# Mutating a nanobody against a MIP18 family-like protein

Our target is a MIP18 family-like domain-containing protein, or possibly one domain of it.

Target sequence: MVTKEEVIEVLKSCYDPEIPINIIDLGLVYGIEIKEDRVHIKMTLTAPGCPMGGLIAEDVKRKVEAIKGVKEAEVELVWEPPWTPDRISEDAMRKITE

The site combines a strand and nearby helices early in the chain with helices and loops near the C-terminus. The binder is a nanobody, which begins without a reliably predicted position on the target.

Starting nanobody: QVQLVETGGGLVQPGGSLRLSCTASGFTSNLFLMNWVRQAPGKGLEWLSGIDGEGFLIYYADSVKGRFTISRDNAKNTLYLQMNSLQPDDTAVYFCAKKEVALQGGKIRIIRDIWGQGTQVTVSS

Co-folded model of the target and the binder:
Amino acid sequence: MVTKEEVIEVLKSCYDPEIPINIIDLGLVYGIEIKEDRVHIKMTLTAPGCPMGGLIAEDVKRKVEAIKGVKEAEVELVWEPPWTPDRISEDAMRKITE
Amino acid sequence: QVQLVETGGGLVQPGGSLRLSCTASGFTSNLFLMNWVRQAPGKGLEWLSGIDGEGFLIYYADSVKGRFTISRDNAKNTLYLQMNSLQPDDTAVYFCAKKEVALQGGKIRIIRDIWGQGTQVTVSS
Repeated sequence: MVTKEEVIEVLKSCYDPEIPINIIDLGLVYGIEIKEDRVHIKMTLTAPGCPMGGLIAEDVKRKVEAIKGVKEAEVELVWEPPWTPDRISEDAMRKITE
Repeated sequence: QVQLVETGGGLVQPGGSLRLSCTASGFTSNLFLMNWVRQAPGKGLEWLSGIDGEGFLIYYADSVKGRFTISRDNAKNTLYLQMNSLQPDDTAVYFCAKKEVALQGGKIRIIRDIWGQGTQVTVSS
């Protein structure tokens, strides 16, 4: 079945509308749950109440559902806890600060 | 007040293993990117490994890849470093660290580094 690692790789092709860094490297993904062929993704955005939220959620849903073995993906946008820049990945931080 | 405390260091023979712990407190959120860094006697700081808040992304320096394993237990606000196949060159003070980062005008800035006090690891035959 689909693995968490496969989902994470796909999510690296999804981007925040404000910052051109993928949602995994920005630390916007708060949870990935896999039950059989269903994937649930809990995530936020860098700007609370972003009007682009629906479009980003749809992009994430579509890309995750394209993974072999995934029949349905659900994306839950949350605003708690609030995202902070401290969640940015080491790989992204190294590239930005080098 | 943000605080990081490292434990688990000690004296070990070459080829041995140790597990270091780092407990974080004083944060409003415990889902930070966390790092392990070491400083050998008379040398500069060497970054070893990093893990993101959810544990989705894990990074290793080439010098420790395959021997060290980073992990975290977010329920306990604790970061771990499992160190196997230790050699004398691994003798150092080991620190956990967190960068404080700000988002300003759509740009990312590092404000400062937050460090623990360190824990001594000595590998000696």

Residues are numbered sequentially along each chain, not by an antibody scheme. All structures and binding effects here are computed rather than measured. Each trial makes one mutation in the parent, the best design so far.

## E100D

Does E100D, in CDR3, strengthen the nanobody's hold on the target? No, predicted binding gets weaker. Aspartate keeps the negative charge on a shorter side chain, but neither design docks convincingly, so we have no contacts to explain the loss. E100 stays.

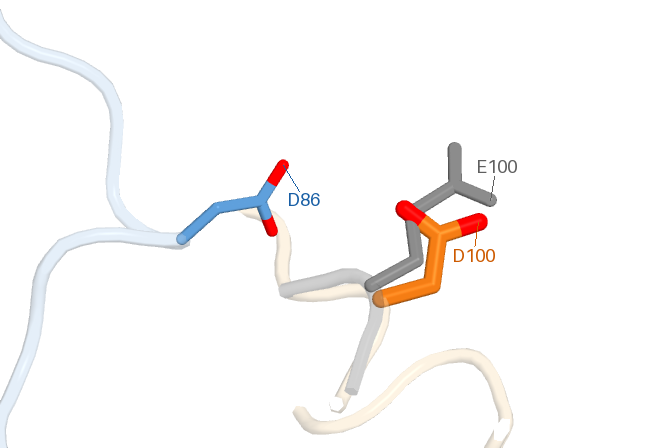
E100D near target D86, with the old side chain gray, the new one orange and the target residue blue. The close-ups each come from a single predicted structure, whose polar contacts are dashed; some don't hold up in repeat predictions, and the text doesn't count them.

## L33W

Suppose we can afford only improvements: does L33W, in CDR1, qualify? It does; predicted binding goes up. The nanobody now takes a definite position, with W33 against target I88, S89 and E90 and its backbone hydrogen-bonded to that of target D86. Leucine has the same backbone, so the broad ring is probably what settles the loop. This becomes the parent.

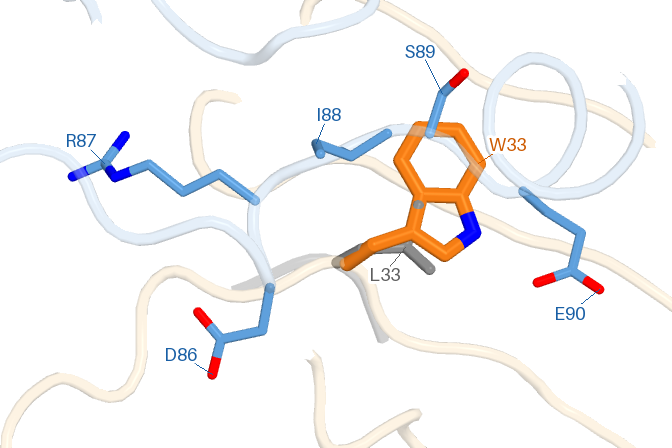
L33W beside target D86, R87, I88, S89 and E90.

## F56V

Is F56V, in CDR2, likely to hurt the interaction? No, the prediction stays about the same. Phenylalanine lies against target I8, V29, Y30, G31 and I32, whereas valine keeps only I32 and adds a backbone hydrogen bond to target K4. Shifts elsewhere may compensate: binder L57 trades target D25 for I8, while binder L31 and K99 reach target P81 and E90, respectively. The parent stands.

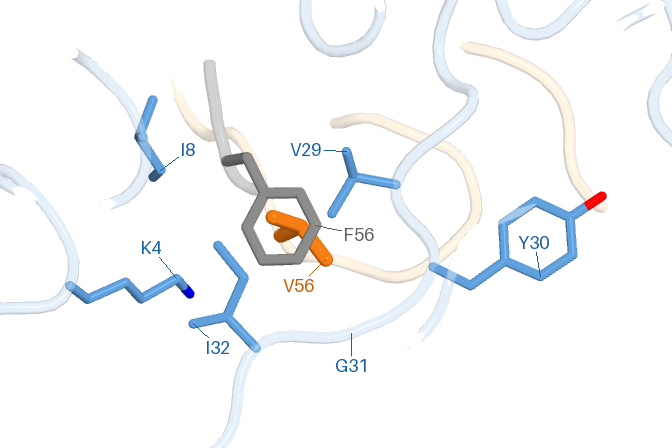
F56V with target K4, I8 and V29 through I32.

## A102S

Does A102S, in CDR3, make this a weaker binder? Not weaker, just about equivalent in the prediction. Both side chains merely graze target P85, so the added hydroxyl seems to have little to do. We keep alanine.

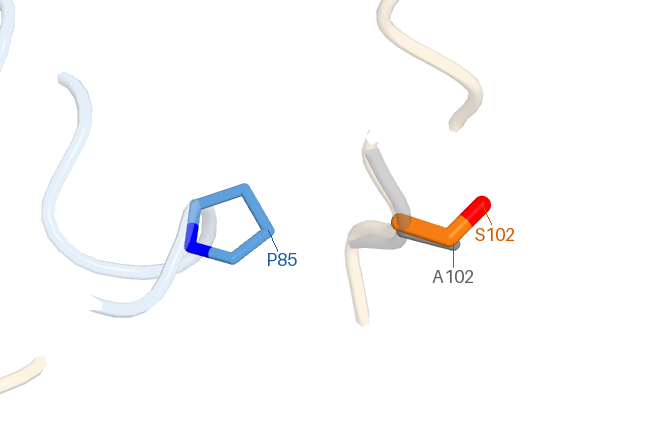
A102S beside target P85.

## E54W

Does E54W, in CDR2, tighten the grip? No, computed binding weakens. Glutamate rests on target Y30 and forms a salt bridge with target R87. With tryptophan, the complex is no longer reliably placed, plausibly because a bulky neutral ring cannot replace that charge pair. E54 stays.

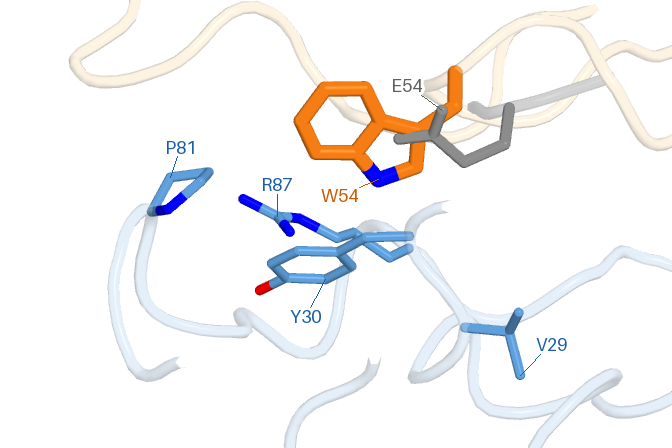
E54W with target V29, Y30, P81 and R87.

## I110V

If only gains count, does I110V, in CDR3, make the cut? It doesn't; predicted binding is flat. Isoleucine presses against target M93 and T97, which valine, one carbon smaller, only brushes. Close packing here appears dispensable, though the parent retains I110.

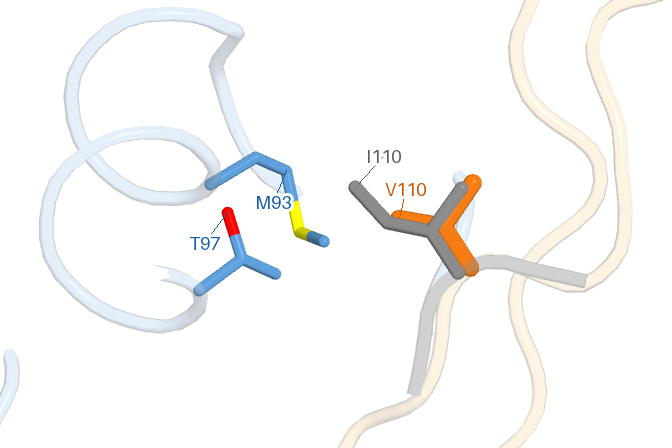
I110V beside target M93 and T97.

## N35H

Should we expect N35H, in CDR1, to hurt? Yes, it is predicted to hurt badly. Asparagine makes only glancing contact with target E90, yet histidine leaves no dependable binding position. So light a contact hardly explains the loss; perhaps the larger ring crowds its neighbors. N35 stays.

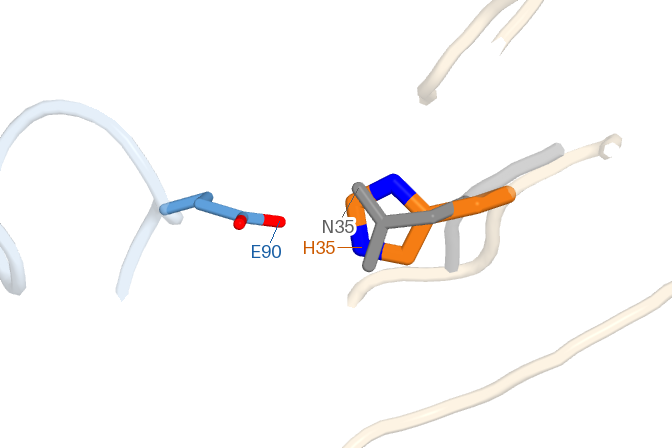
N35H near target E90.

## V101I

Is the nanobody a weaker binder with V101I, in CDR3? Yes, weaker as modelled. Valine fits against target P85, D86 and M93. Isoleucine keeps P85 and M93 but meets D86 through a backbone hydrogen bond instead of packing, and binder F56 loses target Y30. The extra carbon may nudge the nanobody out of place. We keep valine.

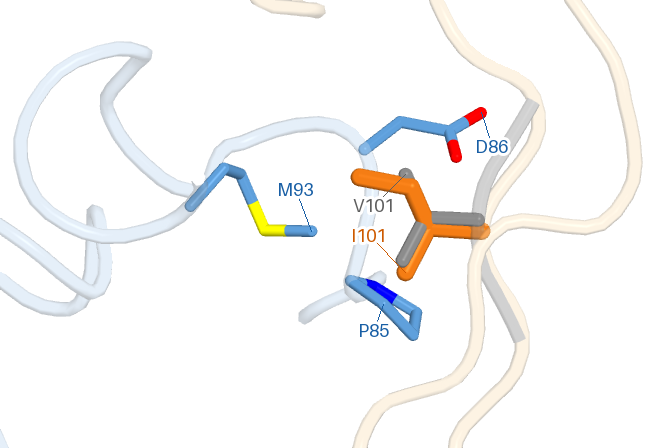
V101I with target P85, D86 and M93.

## F56I

Does F56I, in CDR2, strengthen the hold? Yes, predicted binding is stronger. Isoleucine gives up target I32 but, unlike valine, preserves contact with I8, V29, Y30 and G31. Binder Y59 also gains hydrogen bonds to target K12 and D25. A medium-sized hydrophobic side chain may cover this patch while seating the loop better than a ring does. The parent now carries W33 and I56.

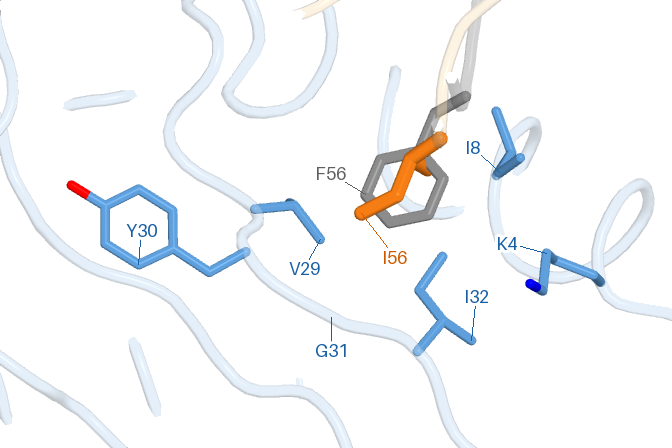
F56I with target K4, I8 and V29 through I32.

## V101Y

Does V101Y, in CDR3, earn a place as an improvement? It doesn't; predicted binding falls sharply. In this parent, valine both touches target P85, D86 and M93 and makes the backbone hydrogen bond to D86. Tyrosine yields no trustworthy docking, which, together with the isoleucine result, suggests a tight space. V101 stays.

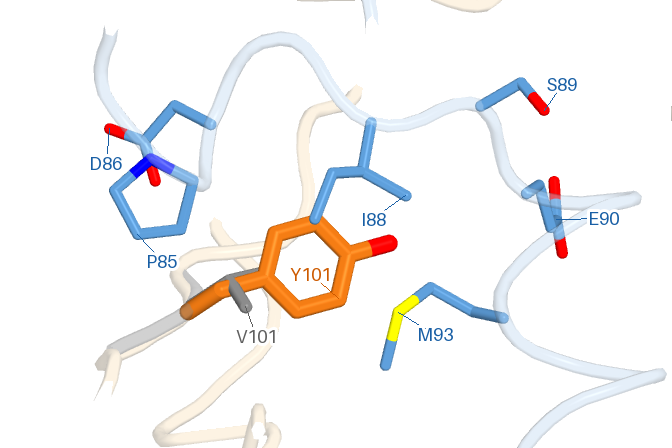
V101Y with target P85, D86, I88, S89, E90 and M93.

## Y59T

Is Y59T, in CDR2, likely to damage the interaction? No, it is predicted to help a great deal. Tyrosine hydrogen-bonds to target K12 and D25 and leans on target D91, while threonine makes no lasting target contact. The contacts alone do not explain the gain. Possibly tyrosine's bonds fail to repay the cost of fitting its ring among charged groups and displacing their water. T59 joins the parent.

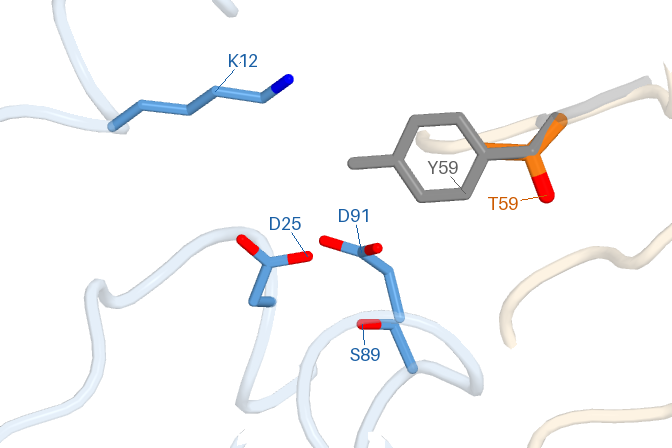
Y59T with target K12, D25, S89 and D91.

## W33N

Does W33N, in CDR1, leave us with a weaker binder? Yes, a far weaker one by prediction. Asparagine keeps the backbone bond to target D86, still touches I88 and S89, and adds R87. However, it loses target E90, and binder V101 no longer packs against target D86. A small polar amide apparently cannot substitute for a broad aromatic face. W33 stays.

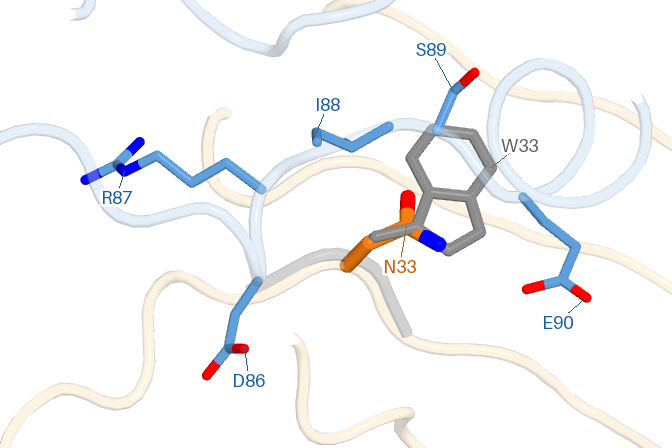
W33N beside target D86 through E90.

## I108V

Does I108V, in CDR3, make the nanobody hold on more firmly? No, computed binding stays roughly where it was. Valine loses target I19 but retains I88, M93 and I96, seemingly enough of this hydrophobic cluster. Meanwhile, binder I56 exchanges target V29 and Y30 for I32. The parent keeps I108.

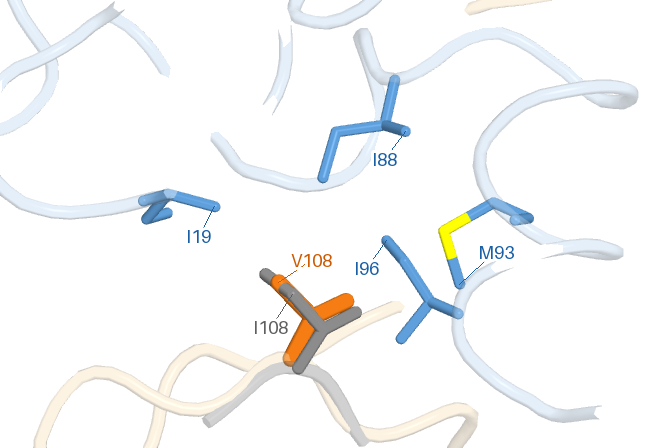
I108V with target I19, I88, M93 and I96.

## I56F

Does I56F, restoring the original CDR2 residue, qualify as a gain? It doesn't; predicted binding goes down. Phenylalanine retains all of isoleucine's partners and adds target K4 and I32, but binder K99 loses target M93. Extra bulk here may disturb the fit elsewhere. I56 stays.

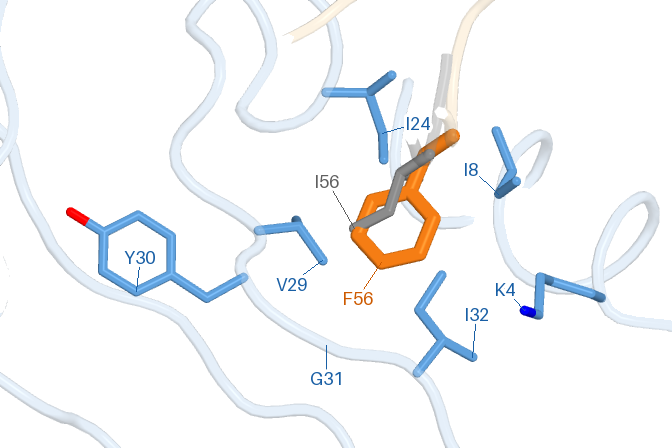
I56F with target K4, I8, I24 and V29 through I32.

## I56W

Would I56W, at the same position, harm the interaction? Yes, the prediction says it would. Tryptophan also extends to target K4 and I32, and hydrogen-bonds to the backbone of target V29 and Y30. Binder L31 gains target P81, while binder L57 loses target I24. Again, a ring seems to buy local contact at the expense of overall fit. We keep isoleucine.

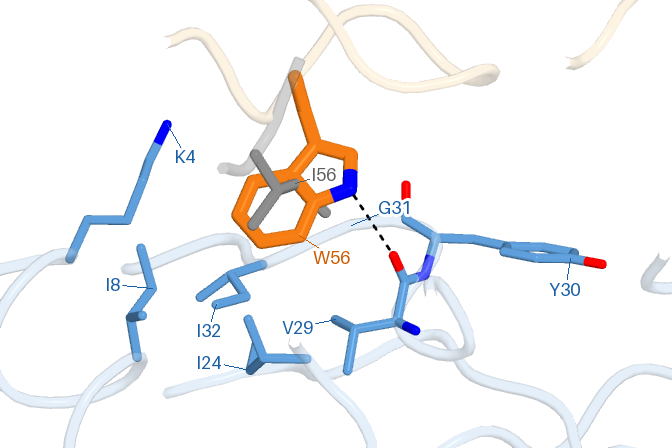
I56W with target K4, I8, I24 and V29 through I32.

## W33Y

Does W33Y, in CDR1, weaken the binder? No, the two are predicted to be about equivalent. Tyrosine preserves the backbone bond to target D86 and the packing against I88, S89 and E90, and adds R87, although binder N35 loses its hydrogen bond to target E90. Another large aromatic residue appears able to do the job. With no gain, W33 stays.

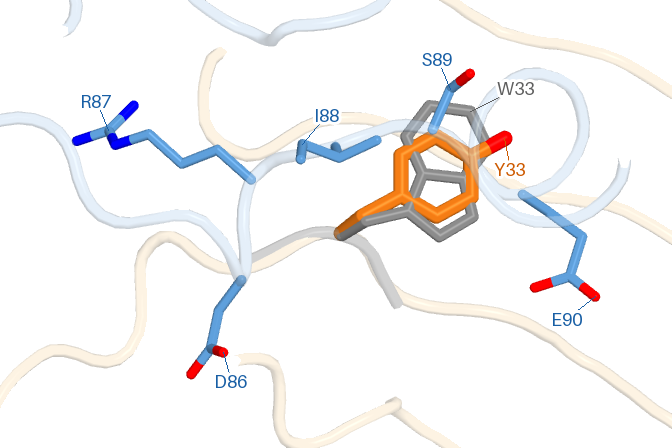
W33Y beside target D86 through E90.

## L33W, F56I and Y59T together

The best design carries these three mutations. It is predicted to bind far better than the start, through a confidently modelled interface.

Final nanobody: QVQLVETGGGLVQPGGSLRLSCTASGFTSNLFWMNWVRQAPGKGLEWLSGIDGEGILITYADSVKGRFTISRDNAKNTLYLQMNSLQPDDTAVYFCAKKEVALQGGKIRIIRDIWGQGTQVTVSS

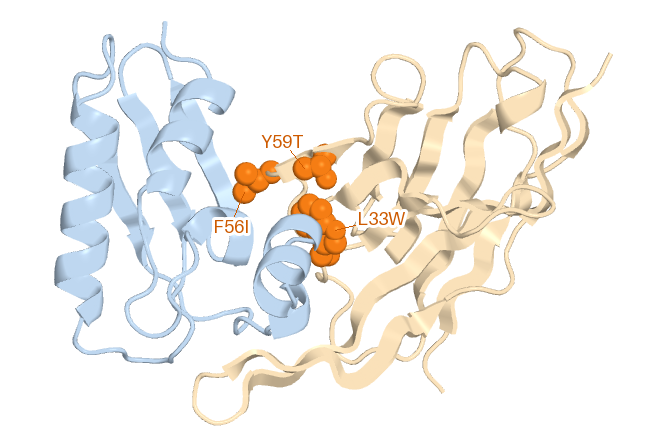
The whole final complex, with the target pale blue, the binder pale orange and the side chains changed by L33W, F56I and Y59T as orange spheres.

## What does this target want from a binder?

The predictions favor a large aromatic residue, tryptophan or tyrosine, at binder position 33, lying across target I88 through E90. At 56 they favor isoleucine against target I8 and the strand around Y30, and at 59 threonine over tyrosine, despite the lost hydrogen bonds.

In CDR3, they favor compact valine at 101, against target P85, D86 and M93. Binder I108 and I110 cover the largely hydrophobic surface around target M93, and each tolerates valine. Salt bridges complete the modelled interface, joining binder E54, K98 and K99 to target R87, D86 and E90, respectively, though only position 54 is tested.

The predictions argue against more bulk at 101, histidine at 35, aromatic rings at 56, tryptophan in place of the charge at 54, and leucine or asparagine at 33. Throughout, a side chain that fits its space seems to matter more than one that touches more of the target.